# Designing a nanobody against a class I lysyl-tRNA synthetase

The site on this class I lysyl-tRNA synthetase from Paenibacillus poses a mixed chemical problem. Its helices present leucines, an isoleucine and aromatic rings among charged side chains, close to the end of the chain. A binder has to cover the greasy surface without stranding the polar groups that lose their water in the process.

Target sequence: MLLMKNEAFPAATVKEIKIAKEYLKQYKDRKKKLELFEQNPPANDMQKHVQQSLLRFTSLIERAVEQIADENIRAVVTFRYIQGHTRAATILKFSGWNYCDKTIDRKLDEGVVSVANTLLYLE

Starting nanobody: QVQLVETGGGLVQPGGSLRLSCAASGFTFSNRHMGWARQVPGKGLEWVSYITQFGYIDYQDSVKGRFTISRDNAKSTVYLQMNSLKPEDTAVYYCATSSSPLGSLSQVDSWGQGTQVTVSS

Co-folded model of the target and the binder:
Amino acid sequence: MLLMKNEAFPAATVKEIKIAKEYLKQYKDRKKKLELFEQNPPANDMQKHVQQSLLRFTSLIERAVEQIADENIRAVVTFRYIQGHTRAATILKFSGWNYCDKTIDRKLDEGVVSVANTLLYLE
Amino acid sequence: QVQLVETGGGLVQPGGSLRLSCAASGFTFSNRHMGWARQVPGKGLEWVSYITQFGYIDYQDSVKGRFTISRDNAKSTVYLQMNSLKPEDTAVYYCATSSSPLGSLSQVDSWGQGTQVTVSS
């Protein structure tokens, strides 16, 4: 029913949210690979294509996370997925904000939905 | 203009295999999500599988373990290897493309003309 709302953009489906979550989980490893090319520039066309794909991927994820409207959700998502900390480390980090594990999971889920909705229309 | 041309359909016995190909032109293939949907007789259009430009792959539950999607960016072609075919897989199979990073049926930019797959004893 989210796709039937009177909004400018349709909401992401369950499948699209799943894809967005997988992209968030892969962000740190792909960012590390991109950083290797900053130290060791591409030597051939194949490596240039890999670099371009990594840049496009990391840029899309970074831009989508920046669009999360709620500052607290954005902070939790950033720590978990952009900085690449474990769920356990994230719970520990935000326990000082009086967030229990269920609250952290809810904020992460809301953030993934926000990222998915943004990714529907980014290029 | 975007063109998607499916080949490889046909008639096959239950338990058999087919390999569908979709040749693409008119866009930068490596920047596109590619997928397969099917129109089952008497039912609506349903997605089958997709492969995003970033390498994420997913399948409809009913085809997992039997179907394999792949892409060859150098040939601008996406494939669907269909093994252990069942009568329920009988459909017109359509190739689809999307510029959306998430690759879903709601975001399809272009469709092919379709290729008939018939699984019958």

All structures and binding outcomes here are computed by a model, not measured. Numbering is sequential along each chain and follows no antibody scheme.

At the start, the nanobody's CDR2 sets F54 against target Y23, R56, F57 and L60, while its Y56 lies on target I19 and E22. From CDR3, P101 covers target L60 and L119, and L102 sits among target E16, I19, A20, A116, L119 and L120. Binder T52 and the P101 backbone hydrogen-bond to target Y23, and binder S104 and S106 to target E16. Each round mutates the current lead, the best design so far.

1. G55->D + Q107->R is predicted to strengthen binding and becomes the current lead. In CDR3, the glutamine only grazes target L120 and Y121, whereas the arginine rests on L120 and forms a salt bridge with target E16. Binder L102 also gains contact with target Y23. CDR2 position 55 has no steady contact either way, so the new charge pair is the likelier cause, though it is not tested alone.

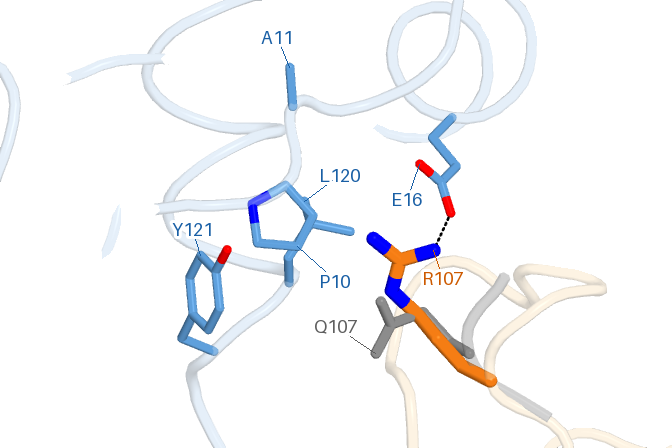
Q107->R near target E16, L120 and Y121, with the old side chain gray, the new one orange and target residues blue. In every panel, a dashed line is a polar contact in that particular model; a bond that most other predictions lack is treated as absent in the text.

2. N31->E + H33->A + Y50->R ranks higher, and all three mutations are kept. In CDR1, E31 stays against target R56 but loses the asparagine's hydrogen bond, and position 33 remains out of contact. In CDR2, R50 only brushes target K15 and I19, where the tyrosine packed. Binder Y56 gains target Y23, binder Q53 loses its hydrogen bond to target R56, and binder R107 trades packing on target L120 for a bond to its backbone. These mixed changes do not clearly explain the gain.

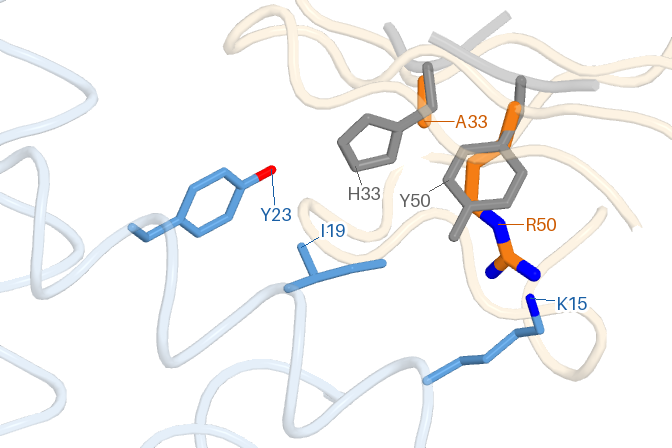
Y50->R and H33->A with target K15, I19 and Y23.

3. For T52->E + S99->T, the predicted effect is strongly negative. In the current lead, T52 hydrogen-bonds to target Y23 and CDR3's S99 leans on target E123; the variant cannot be placed reliably. A longer, charged glutamate may fit poorly where the small hydroxyl meets the tyrosine, but either mutation could contribute.

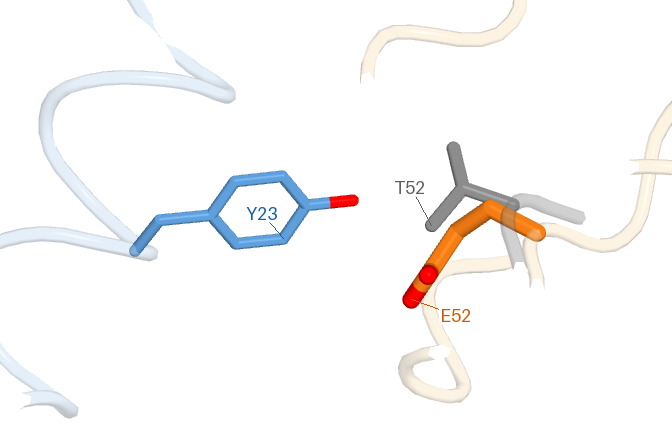
T52->E beside target Y23.

4. R50->S + S99->L + S100->W ranks far lower. Binder R50 and S100 make only glancing contacts, the latter with target L119 and L120, while S99 touches target E123. No dependable pose emerges for the variant. Two bulky replacements in CDR3 might crowd the target's chain end, although the loss of arginine is not separated from them.

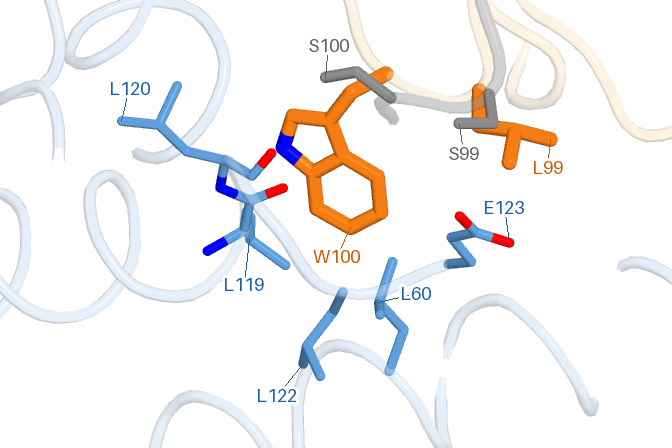
S99->L and S100->W, laid onto the earlier design's pose, with target L119, L120, L122 and E123.

5. With F54->Y + D58->I + S104->F, predicted binding is greatly reduced. Y54 keeps the phenylalanine's contacts, and I58 in CDR2 reaches target I19, where the aspartate merely skimmed target K15. F104 lies on target E16 and L120 but cannot make the serine's hydrogen bond to E16, and binder L102 loses target A20. Covering a carboxylate while removing its partner is one plausible cost.

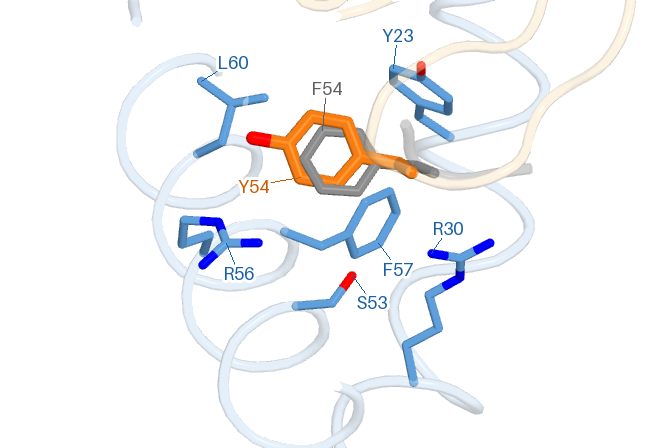
F54->Y among target Y23, R30, R56, F57 and L60.

6. T52->E + Y59->F is predicted to be severely damaging. Y59 in CDR2 has no steady target contact to lose, whereas T52 has its bond to target Y23, and the variant's placement is uncertain. Glutamate at 52 has now fared badly with two different companions, which casts suspicion on it without isolating it.

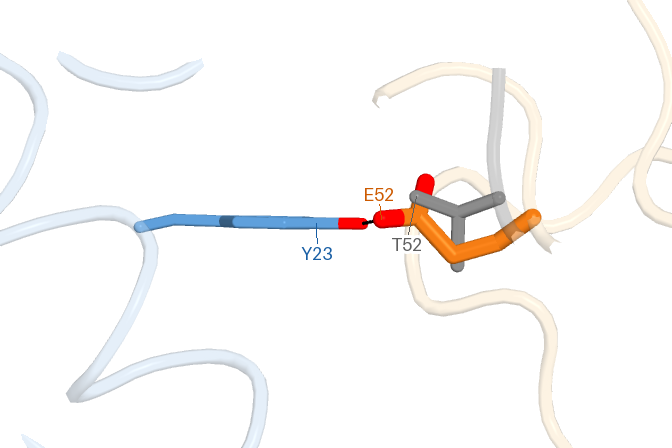
T52->E and the neighboring target Y23.

7. F54->V + Y56->M is predicted to weaken binding sharply. CDR2 loses the ring set among target Y23, R56, F57 and L60, and the ring lying across target I19, E22 and Y23. There is no trustworthy structure of the result, but a short valine and a flexible methionine probably cannot reproduce those broad, flat surfaces.

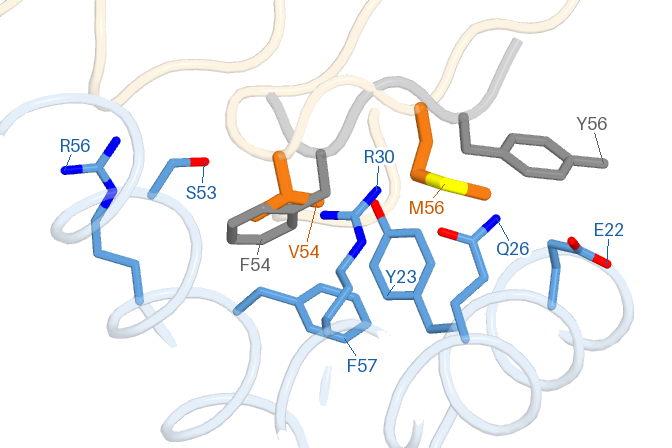
F54->V and Y56->M with target E22, Y23, R56 and F57.

8. L102->Y + R107->Y ranks far below the current lead. Y102 retains the leucine's neighbors and adds a hydrogen bond to the backbone of target A116. However, Y107 loses the arginine's bond to target L120, binder P101 leaves target L60, and binder S104 no longer bonds to target E16. The larger ring at 102 may displace CDR3, or the missing arginine may loosen it.

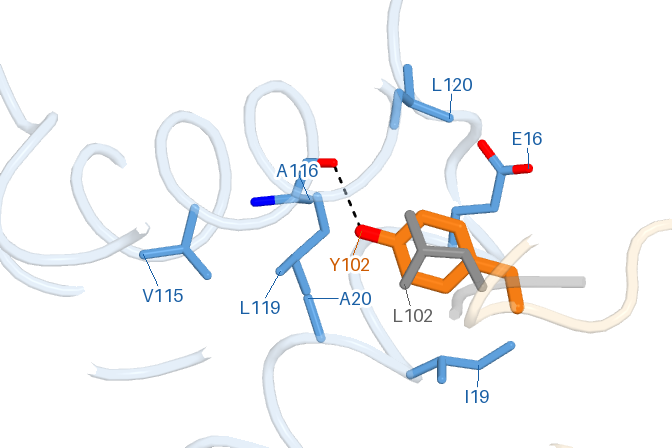
L102->Y among target E16, I19, A20, A116, L119 and L120.

9. The predicted effect of Y56->H + Y59->W + L102->S is strongly negative. H56 keeps the tyrosine's partners, but S102 hardly reaches the hydrophobic patch that leucine filled. Contacts appear elsewhere, including a W59 backbone hydrogen bond to target K15 and a salt bridge from binder E31 to target R56. The simplest reading is that scattered additions cannot repay the lost leucine packing, though the other mutations may share the blame.

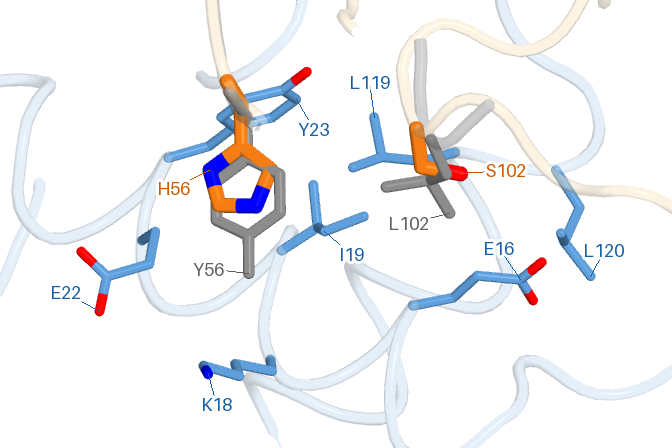
L102->S and Y56->H with target E16, I19, E22, Y23, L119 and L120.

10. F54->M alone is predicted to weaken binding. Methionine still meets target Y23, F57 and L60, and its backbone still bonds to target R30, but contact with target R56 disappears. Binder R107 also loses its bond to target L120. Hydrophobicity alone seems insufficient here, and the ring's flat face probably suits the target arginine better.

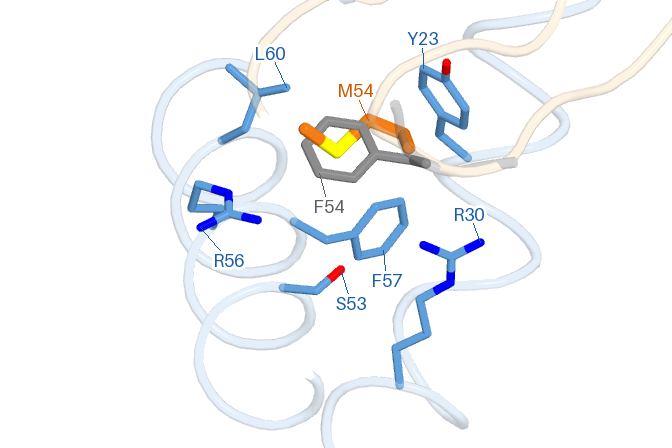
F54->M among target Y23, R30, R56, F57 and L60.

11. F54->L + Y56->D + P101->K is predicted to be highly damaging. All three original residues contact target Y23, and the variant finds no reliable pose. Removing two rings while introducing charges near target I19, L60 and L119 is likely a poor match for this nonpolar surface, but the individual costs are unknown.

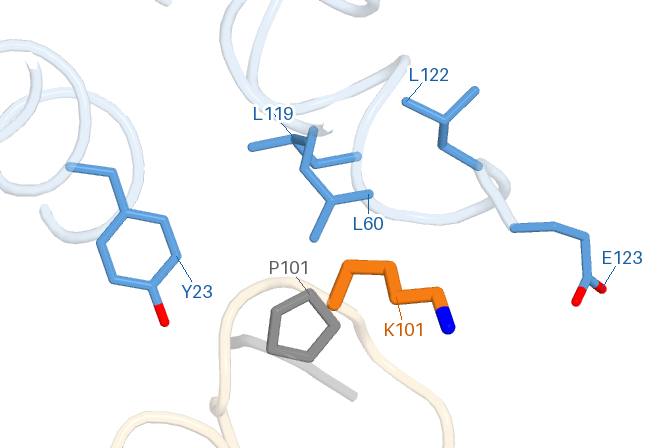
P101->K with target Y23, L60, L119, L122 and E123.

12. S30->W + T52->Y + P101->V ranks much lower. In CDR1, tryptophan turns a marginal contact into packing on target H49, Q52 and S53, with a hydrogen bond to H49. Meanwhile binder Y52 lies on target I19, and V101 touches target Y23 in place of L60 and L119. Both hydrogen bonds to Y23 are gone, as is binder R107's to target L120, and binder R50 comes near the like-charged target K15. Losses at the center apparently outweigh gains at the rim.

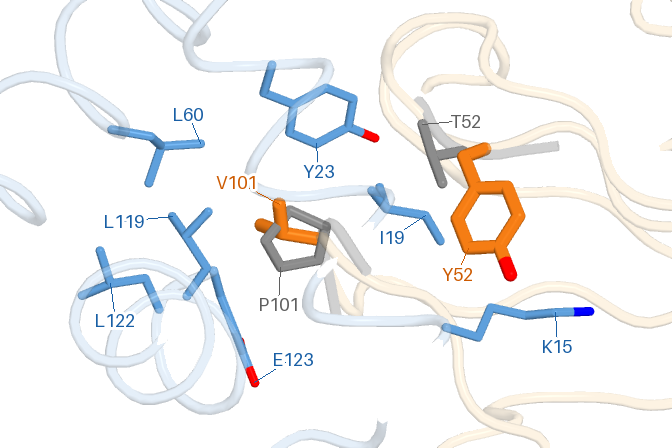
P101->V and T52->Y with target K15, I19, Y23, L60 and L119.

13. Predicted binding is greatly reduced by D58->K + S99->I + L105->F. Beforehand, binder D58 grazes target K15, S99 rests on target E123, and L105 in CDR3 has no steady contact. Lysine at 58 could repel K15, but with no credible placement for the variant this remains conjecture.

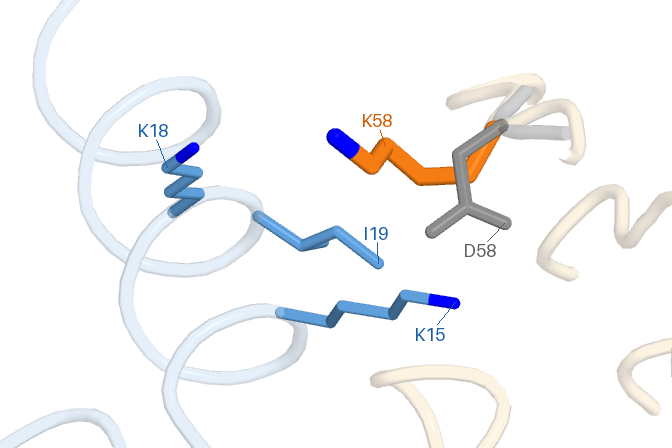
D58->K near target K15, K18 and I19.

14. S100->N is predicted to be advantageous, and it replaces the round 2 design as the current lead. Serine only skims target L119 and L120. Asparagine packs against L120 and hydrogen-bonds to the backbone of target L119, L120 and L122, where the last helix ends. Helix ends leave backbone groups unpaired, and the longer amide appears to reach and cap them.

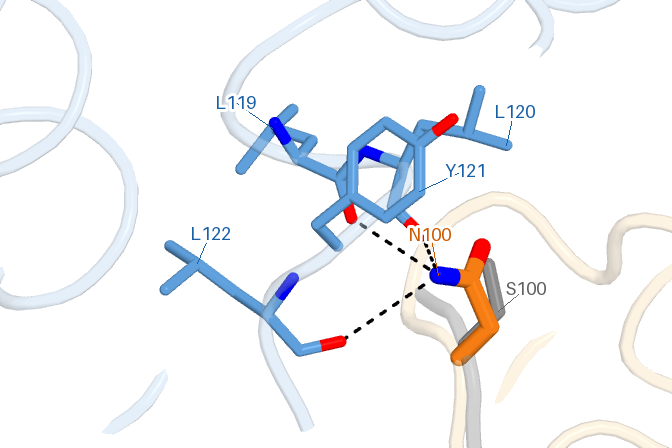
S100->N with target L119, L120, Y121 and L122.

15. S104->V has a negative predicted effect and is dropped. Valine touches target E16 but has no hydroxyl to give it a hydrogen bond. Phenylalanine loses the same bond in round 5, and this single mutation supports the inference that E16 needs a polar partner here.

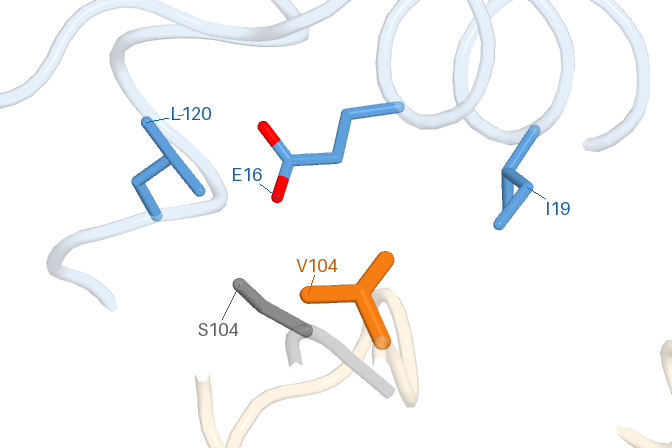
S104->V beside target E16, I19 and L120.

16. With S99->A, predicted binding is essentially unchanged, and the current lead stays. Alanine rests on target E123, which the serine by now only brushes, and binder E31 gains a salt bridge with target R56. The hydroxyl at 99 therefore seems dispensable.

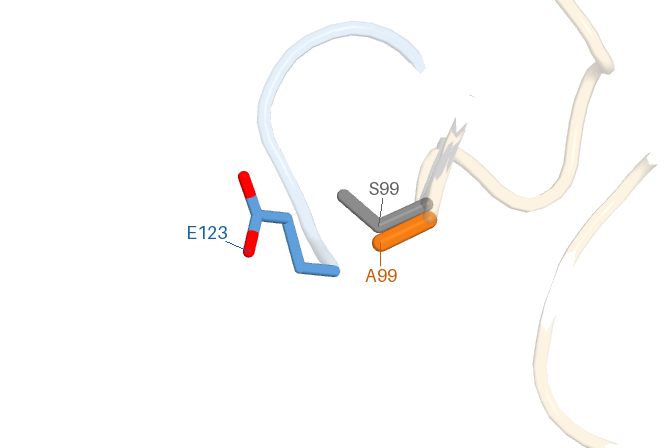
S99->A next to target E123.

The best design is that of round 14, which ranks far higher than the start and has a confidently predicted interface. It carries N31->E + H33->A + Y50->R + G55->D + S100->N + Q107->R.

Final nanobody: QVQLVETGGGLVQPGGSLRLSCAASGFTFSERAMGWARQVPGKGLEWVSRITQFDYIDYQDSVKGRFTISRDNAKSTVYLQMNSLKPEDTAVYYCATSSNPLGSLSRVDSWGQGTQVTVSS

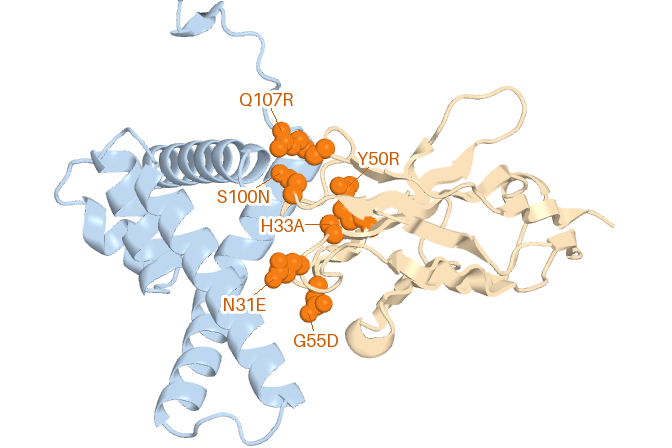
The final complex, with the target pale blue, the binder pale orange and side chains that differ from the start as orange spheres.

The predictions favor a closely fitted hydrophobic center. In the binder, that means phenylalanine at 54 against target Y23, R56, F57 and L60, tyrosine at 56 across target I19 and E22, proline at 101 on target L60 and L119, and leucine at 102 between the helices bearing target I19 and L119. Only F54 is tested alone; the others are supported by their contacts and by combined mutations.

Around that center, the predictions favor compact hydrogen-bonding side chains: threonine at 52 for target Y23, asparagine at 100 for the backbone at the helix end, and serine at 104 for target E16. Position 99 accepts serine or alanine. The arginines at 50 and 107 arrive with other mutations, and the early R107 salt bridge is not among the final contacts, so their value is less certain.

The changes to avoid, on this computed evidence, are resizing the central side chains, putting charge or bulk at 52, and replacing the hydroxyl at 104 with a nonpolar group. New contacts at the rim do not rescue any variant here that gives up the central ones.